# Reshaping a nanobody against a Pontibacter enzyme

The target, phosphoribosylpyrophosphate synthetase from Pontibacter (possibly a single domain): MPSYSTLQEAIAALREQGFTHTFIIQNKQIFCPDREQTINPEQLTLLERHPIADPQLGQRELYGFRTHDGALALMTNTYAEYEPEVFENIFSRCVHHTTRRA

The starting binder, a nanobody: QVQLVESGGGSAQPGGSLRLSCAVSGSLSGLQFVGWFRQAPGKQRELVARISAYDGTTNYADSVKGRFTISRDNGWNTVYLQSNSLKPEDSAVYYCNVVKFDRPLPILLDYWGQGTQVTVSS

This is the structural model for those sequences.
């Protein structure tokens, strides 16, 4: 698994892999600003999860999701610093994909 | 790019008060939260208080409820933490923080000040 030394480095790498959309949490829902739409977390597949020990931000995670229609999007866990229970409720509803192969 | 500068830290006696201020400069487009965190030696950083830019609601750590008040000016260019009834366990470095959507990346990012020390004598 690649290891990233900053959040910005991780974002750039995954953008190059086609994760061109962005998710944020807004009004306690996943929102995609570039599509101007609310996203149902139960329709997302988690493809990427990268823990990052950022020198300025501290411990962060970057998530890469695929939507039901095949789009690839990034989200960070920054929201969880302020609303950890809301974040965990939303994140636990996302469909998770095991990245390990047997 | 957002820059944050804290002020108003210092020493206090138990039961005293301090007013922390945070000067916020740069673009606030996409602002989601402003807040105060603190970190005591050997402990993890903890959220003290935050204001949602979406609906103006506030939230406080249980350890400071009823004693601390977060506020801001109309333009979100100054964020305050009124810290009353101070206790020795409130001693920490206090950090101002904002969370906003950064359009160039794009991604939601947090921005931090350098911190201001609060010391409450025992």
């Amino acid at each position: 698994m690649p290891s990233y030394s900053t959040l910005q480095e991780a974002i750039a790498a995954l953008r190059e892999q086609g994760f061109t959309h962005t998710f944020i949490i807004q009004n306690k829902q996943i929102f995609c600003p570039d599509r101007e739409q609310t996203i149902n977390p139960e329709q997302l597949t988690l493809l990427e999860r990268h823990p990052i020990a950022d020198p300025q931000l501290g411990q962060r995670e970057l998530y890469g999701f695929r939507t039901h229609d095949g789009a690839l999007a990034l989200m960070t866990n920054t929201y969880a610093e302020y609303e950890p229970e809301v974040f965990e409720n939303i994140f636990s509803r996302c469909v998770h994909h095991t990245t390990r192969r047997a | 790019q957002v820059q944050l500068v804290e002020s108003g830290g210092g020493s206090a006696q138990p039961g005293g008060s301090l007013r922390l201020s945070c000067a916020v400069s740069g673009s606030l487009s996409g602002l989601q939260f402003v807040g105060w965190f603190r970190q005591a030696p050997g402990k993890q950083r903890e959220l003290v208080a935050r204001i949602s830019a979406y609906d103006g609601t506030t939230n406080y750590a249980d350890s400071v409820k009823g004693r601390f008040t977060i506020s801001r000016d109309n333009g979100w260019n100054t964020v305050y933490l009124q810290s009353n009834s101070l206790k020795p366990e409130d001693s920490a470095v206090y950090y101002c923080n904002v969370v906003k959507f950064d359009r160039p990346l794009p991604i939601l990012l947090d921005y931090w000040g350098q911190g201001t020390q609060v010391t409450v004598s025992s």

The site combines the target's helical Ile11, Arg15, Thr78, Tyr79 and Tyr82 with strand residues Thr22, Ile24 and Arg60 and loop residues Pro33 and Glu83. The binder approaches with its three variable loops, CDR1 to CDR3, and part of its framework. Numbering is sequential along each chain, without an antibody scheme.

All structures and binding outcomes here come from computer prediction rather than measurement. Each design makes substitutions in the reference, the best binder so far, and is compared with it.

## Leu108 to Arg

How does Leu108 to Arg affect affinity? Predicted affinity falls sharply, so the reference stays. In CDR3, Leu108 rests against the target's Ile24, whereas with arginine no reliable pose emerges. A long, charged side chain probably suits this nonpolar contact poorly.

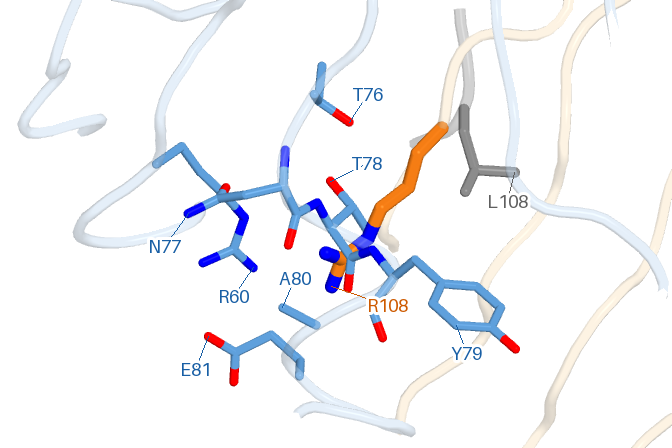
Leu108 to Arg, overlaid on the earlier pose near target Arg60 and Thr76 to Glu81, with the old side chain gray, the new one orange and target residues blue. Each close-up shows one of several predicted models, with close polar atoms joined by dashes; some don't hold up in repeat predictions, and the text doesn't count them.

## Val98 to Leu

Is it true that Val98 to Leu impairs recognition? Yes, predicted recognition suffers severely, and the design is dropped. Val98, in CDR3, has no consistent target contact, yet leucine leaves the pose uncertain. Contacts cannot explain this; valine may help support the loop's shape.

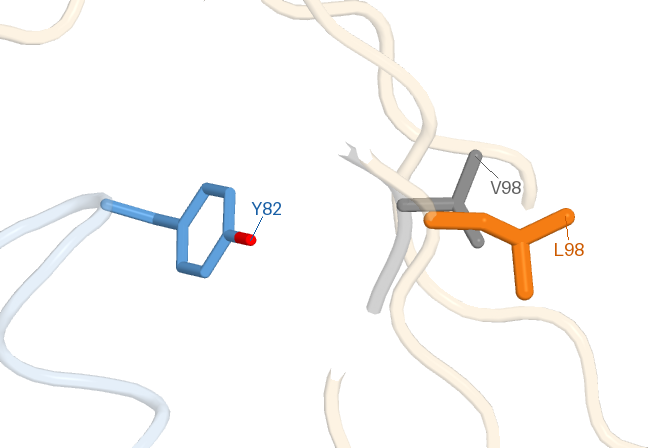
Val98 to Leu, with target Tyr82.

## Pro106 to Leu and Asp110 to Asn

Should we expect Pro106 to Leu with Asp110 to Asn to boost binding? No, expect little change, so neither is kept. In CDR3, Leu106 preserves proline's backbone hydrogen bonds to target Arg15 and Thr22. Neutral Asn110 trades a salt bridge with target Arg60 for hydrogen bonds to Arg60 and Glu81, while binder Arg45 loses its salt bridge to that glutamate. Gains and losses may cancel.

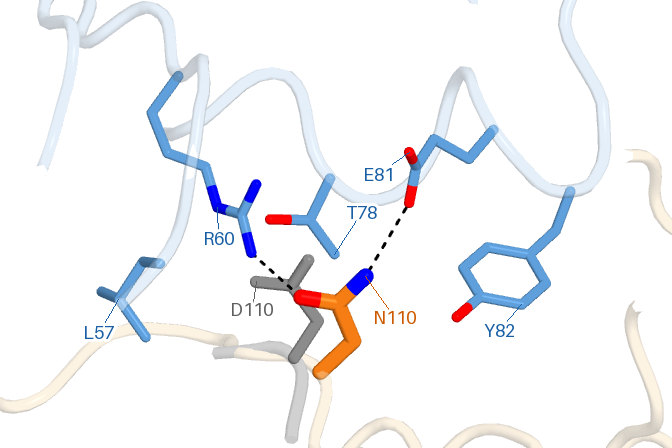
Asp110 to Asn, with target Arg60, Thr78 and Glu81.

## Lys100 to Arg and Asp110 to Glu

What do Lys100 to Arg and Asp110 to Glu do to affinity? Predicted affinity increases, and this design becomes the reference. Neither residue at CDR3 position 100 touches the target steadily. Glu110 keeps the salt bridge to target Arg60, adding contact with Leu57 and a hydrogen bond to Thr78. Binder Arg45 and Arg103 gain hydrogen bonds to the target's backbone, while binder Gln32 loses one. Glutamate's longer reach plausibly helps, though neither substitution is tested alone.

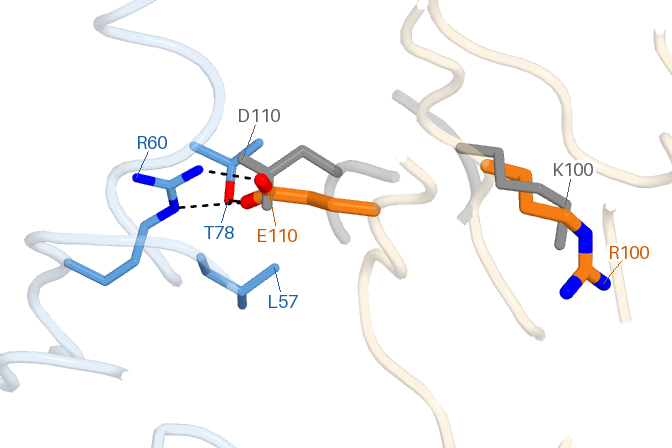
Asp110 to Glu and Lys100 to Arg, with target Leu57, Arg60 and Thr78.

## Pro106 to Leu

Would Pro106 to Leu on its own impair recognition? No, recognition is predicted to improve, and leucine joins the reference. The backbone hydrogen bonds to target Arg15 and Thr22 persist, while packing moves from Thr22 to Asp34. Leucine may fit this surface better. Its earlier neutral showing comes with Asn110 and a different reference, either of which could mask a benefit.

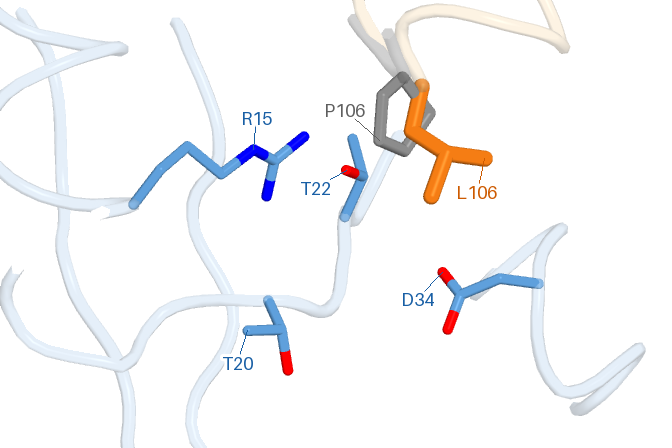
Pro106 to Leu, with target Arg15, Thr22 and Asp34.

## Arg103 to Pro and Glu110 to Asn

Is a boost likely from Arg103 to Pro with Glu110 to Asn? No, expect a steep decline; the reference stands. In CDR3, Arg103 grazes target Pro33, and proline makes no lasting contact. Asn110 gives up the target's Leu57, Arg60 and Thr78 for a hydrogen bond to Tyr82 as the pose shifts. Since an earlier design tolerates Asn110, the lost charge may not be the whole story; proline could also distort the loop.

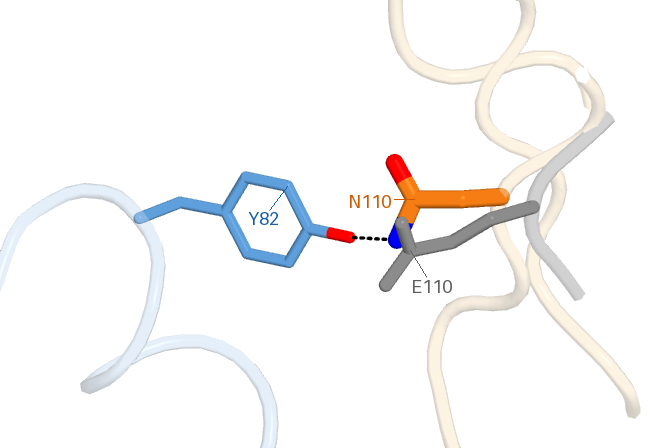
Glu110 to Asn, with target Tyr82 and the old binder overlaid on the new pose.

## Phe33 to Tyr

How does affinity respond to Phe33 to Tyr? There is no discernible predicted effect, so phenylalanine stays. In CDR1, both rings lie against target Tyr79 and Tyr82, and tyrosine also reaches Glu83. The shared aromatic ring seems to do the work, with the hydroxyl adding little.

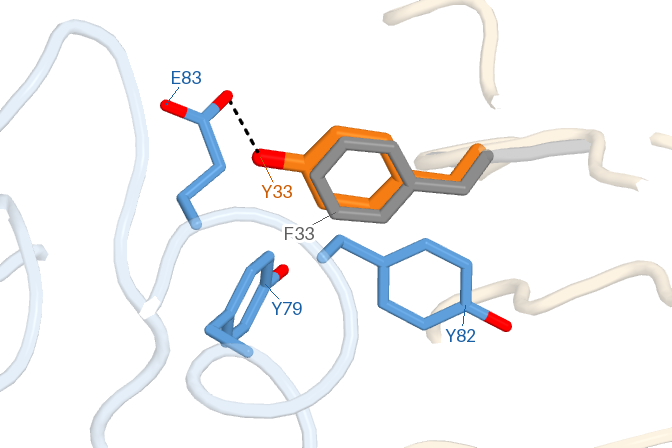
Phe33 to Tyr, with target Tyr79, Tyr82 and Glu83.

## Ile107 to Val

Is it true that Ile107 to Val harms recognition? No, predicted recognition holds steady, and the reference keeps isoleucine. Both CDR3 side chains touch the target's helical Ile11. Valine is a carbon smaller but still branched and nonpolar, which apparently suffices.

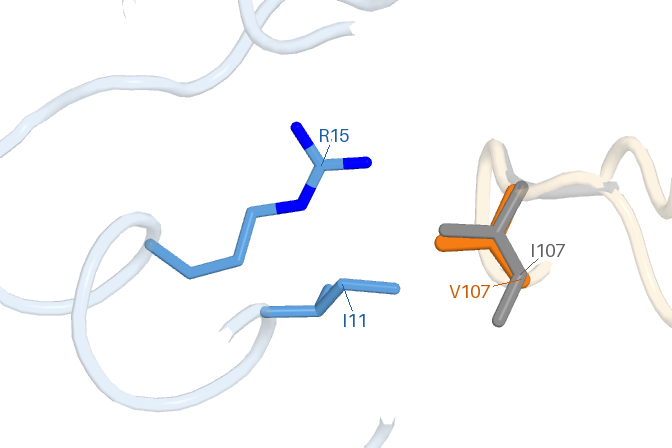
Ile107 to Val, with target Ile11 and Arg15.

## Arg50 to Trp and Arg103 to Leu

Should Arg50 to Trp with Arg103 to Leu strengthen binding? No, a large decline is predicted, and both are discarded. In CDR2, Arg50 lies against target Tyr82 and forms a salt bridge with Glu83; tryptophan holds neither contact. Leu103 meets target Thr22 instead of brushing Pro33. Losing the charge pair is a plausible cost, but the two effects cannot be separated.

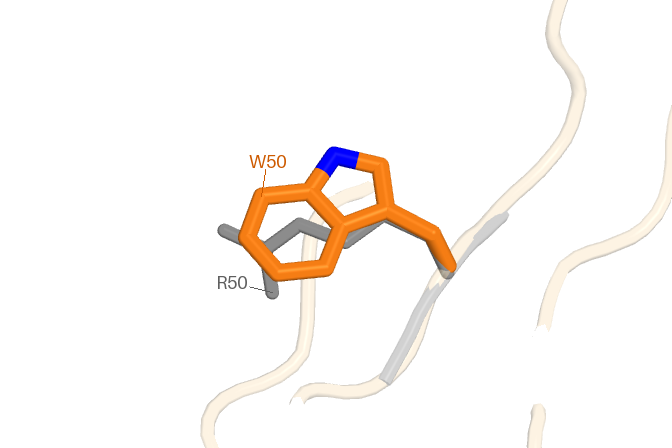
Arg50 to Trp, with the old binder overlaid on the new pose and no target residue near enough to draw.

## Ser52 to Asn and Val99 to Leu

What effect do Ser52 to Asn and Val99 to Leu have on affinity? Predicted affinity rises, making this the new reference. In CDR2, Ser52 has no stable contact, whereas the longer Asn52 hydrogen-bonds to target Glu83. In CDR3, Leu99 keeps valine's contacts with target Thr78 and Tyr82, perhaps filling the space more fully. Either substitution, or both, could supply the gain.

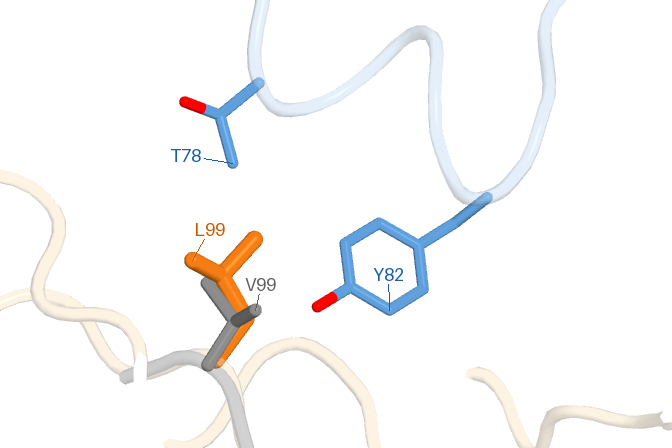
Val99 to Leu, with target Thr78 and Tyr82.

## Asn52 to Thr and Leu106 to Met

Would Asn52 to Thr with Leu106 to Met impair recognition? Yes, severely in the prediction, so neither is retained. Thr52 still hydrogen-bonds to target Glu83. Met106 keeps leucine's backbone bonds and its contact with target Asp34, and adds Pro33. These contacts leave the decline unexplained.

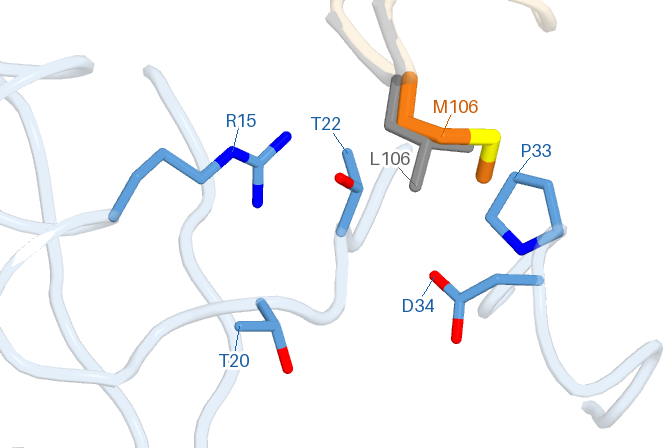
Leu106 to Met, with target Arg15, Thr22, Pro33 and Asp34.

## Phe33 to Arg and Ile107 to Ser

Can we expect Phe33 to Arg with Ile107 to Ser to boost binding? No, expect a major drop; the reference is unchanged. The binder takes a different pose, with Arg33 forming a salt bridge to target Glu83 but abandoning Tyr79 and Tyr82. Ser107 leaves target Ile11 and only skims other residues. One new charge pair probably cannot replace two nonpolar anchors.

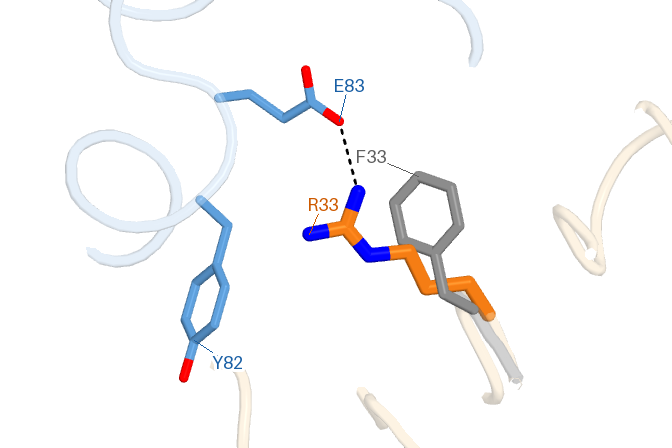
Phe33 to Arg, with target Tyr82 and Glu83 and the old binder overlaid on the new pose.

## Tyr54 to His and Leu99 to Phe

How do Tyr54 to His and Leu99 to Phe change affinity? Predicted affinity decreases greatly, and the design is set aside. In CDR2, the smaller His54 keeps tyrosine's contact with target Gln26 but loses Asn27. Phe99 still meets target Thr78 and Tyr82, yet binder Ile107 parts from target Ile11. The bulkier ring may displace CDR3, though histidine could also contribute.

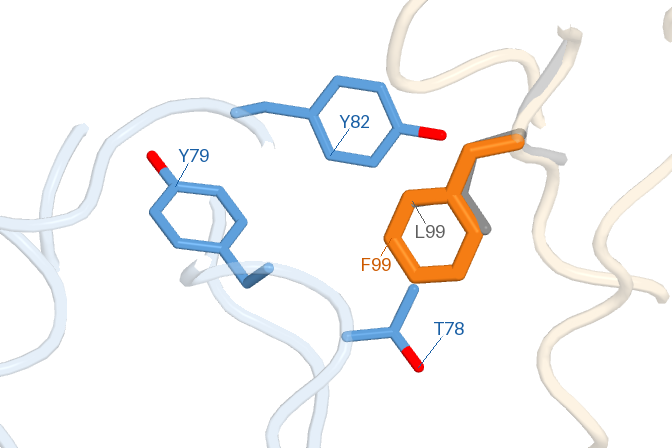
Leu99 to Phe, with target Thr78, Tyr79 and Tyr82.

## Phe33 to Ile and Leu99 to Phe

Is it true that Phe33 to Ile with Leu99 to Phe weakens recognition? Yes, the predicted loss is large, so the reference remains. Ile33 loses target Tyr79 and Glu83, and Phe99 loses Thr78, leaving both on Tyr82 alone. Binder Ile107 again leaves target Ile11. That recurrence hints at crowding by Phe99, without isolating it.

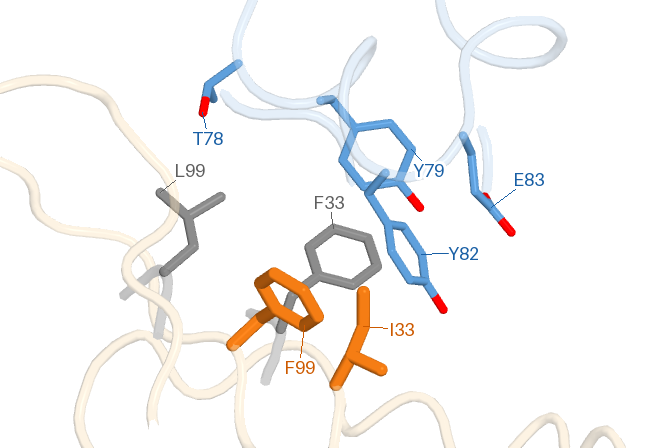
Phe33 to Ile and Leu99 to Phe, with target Thr78, Tyr79, Tyr82 and Glu83.

## Ile107 to Gln and Leu108 to Phe

Should we expect Ile107 to Gln with Leu108 to Phe to improve binding? No, expect a decline; neither carries forward. Gln107 stays against target Ile11 and adds a hydrogen bond to Gln8. Phe108 keeps target Ile24 and reaches Thr78, while binder Glu110 loses its hydrogen bond to that threonine. Polarity at 107 or bulk at 108 may outweigh the added contacts.

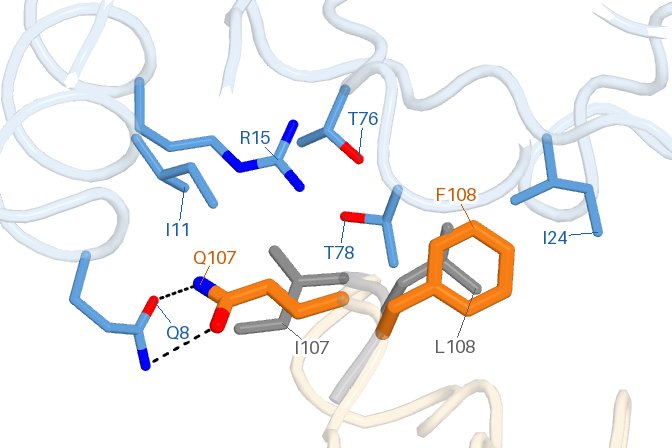
Ile107 to Gln and Leu108 to Phe, with target Gln8, Ile11, Ile24 and Thr78.

## Phe33 to Leu and Phe101 to Pro

What happens to affinity with Phe33 to Leu and Phe101 to Pro? It is predicted to fall steeply, and the reference holds. Leu33 retains phenylalanine's target partners. In CDR3, Phe101 covers target Thr22, Ile24 and Pro33, whereas proline only brushes Ile24. Binder Arg103 and Leu106 also lose hydrogen bonds, to target Pro33 and Arg15 respectively. Disruption around position 101 is the likelier cause, though untested alone.

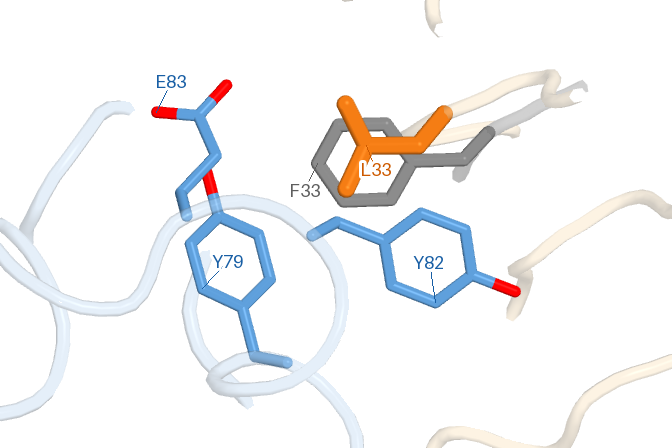
Phe33 to Leu, with target Tyr79, Tyr82 and Glu83.

## Leu106 to Trp

Would Leu106 to Trp impair recognition? Yes, predicted recognition weakens, so leucine stays. Tryptophan preserves the backbone bonds and touches target Pro33 as well as Asp34, but binder Arg103 loses its hydrogen bond to the backbone of that proline. The large ring may crowd its neighbor out.

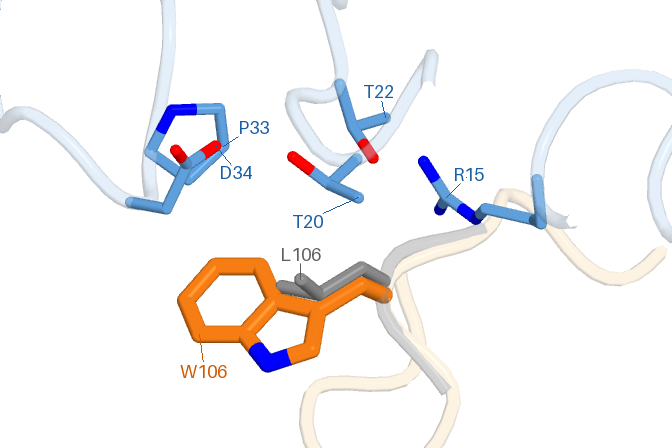
Leu106 to Trp, with target Arg15, Thr22, Pro33 and Asp34.

## Asn52 to Leu and Leu106 to Ile

Is a boost likely from Asn52 to Leu with Leu106 to Ile? No, expect a large decline, and neither is adopted. Leucine's side chain cannot replace the hydrogen bond from Asn52 to target Glu83, while Ile106 keeps the contacts of Leu106. The lost bond may matter, but the Thr52 and Met106 design keeps it and also fares badly, so shape at either position may count too.

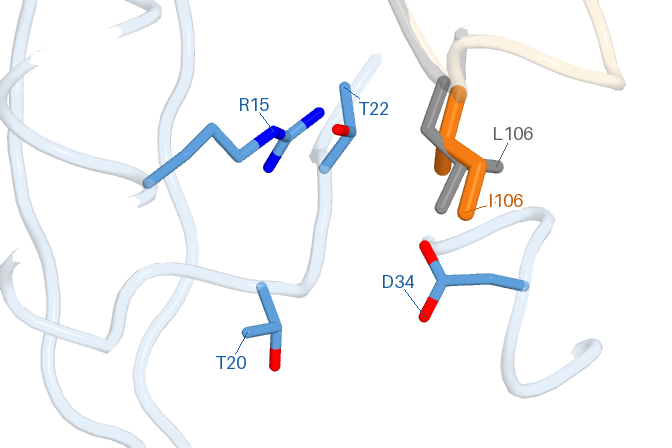
Leu106 to Ile, with target Arg15, Thr22 and Asp34.

## The best design and what the target favors

The best design carries Ser52 to Asn, Val99 to Leu, Lys100 to Arg, Pro106 to Leu and Asp110 to Glu. It is predicted to bind far better than the start, with a confidently modelled interface.

Its sequence: QVQLVESGGGSAQPGGSLRLSCAVSGSLSGLQFVGWFRQAPGKQRELVARINAYDGTTNYADSVKGRFTISRDNGWNTVYLQSNSLKPEDSAVYYCNVLRFDRPLLILLEYWGQGTQVTVSS

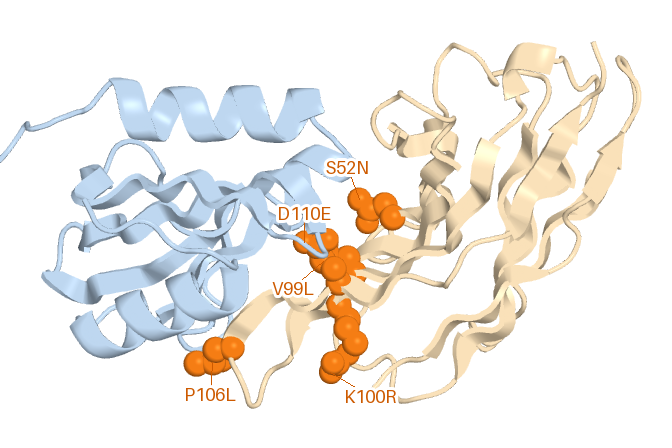
The whole final complex, with the target pale blue, the binder pale orange and side chains that differ from the start as orange spheres.

The predictions favor nonpolar cover for the target's helical Tyr82, which binder Phe33, Phe37, Leu47 and Leu99 surround. Position 33 accepts either phenylalanine or tyrosine. Along CDR3, they favor phenylalanine at 101 and leucine at 108 against target Ile24, and isoleucine or valine at 107 against target Ile11. Leucine is preferred at 106, whose backbone bonds to target Arg15 and Thr22.

The favored polar partners are binder Arg50 and Asn52 for target Glu83, and binder Glu110 for target Arg60 and Thr78, although this evidence comes from paired substitutions.

The predictions argue against arginine at 108, tryptophan at 106 and leucine at 98, even though Val98 has no steady target contact. More tentatively, they disfavor phenylalanine at 99, proline at 101 or 103, and polar residues at 107. Above all, they favor modest changes of shape that preserve neighboring interactions over extra contacts alone.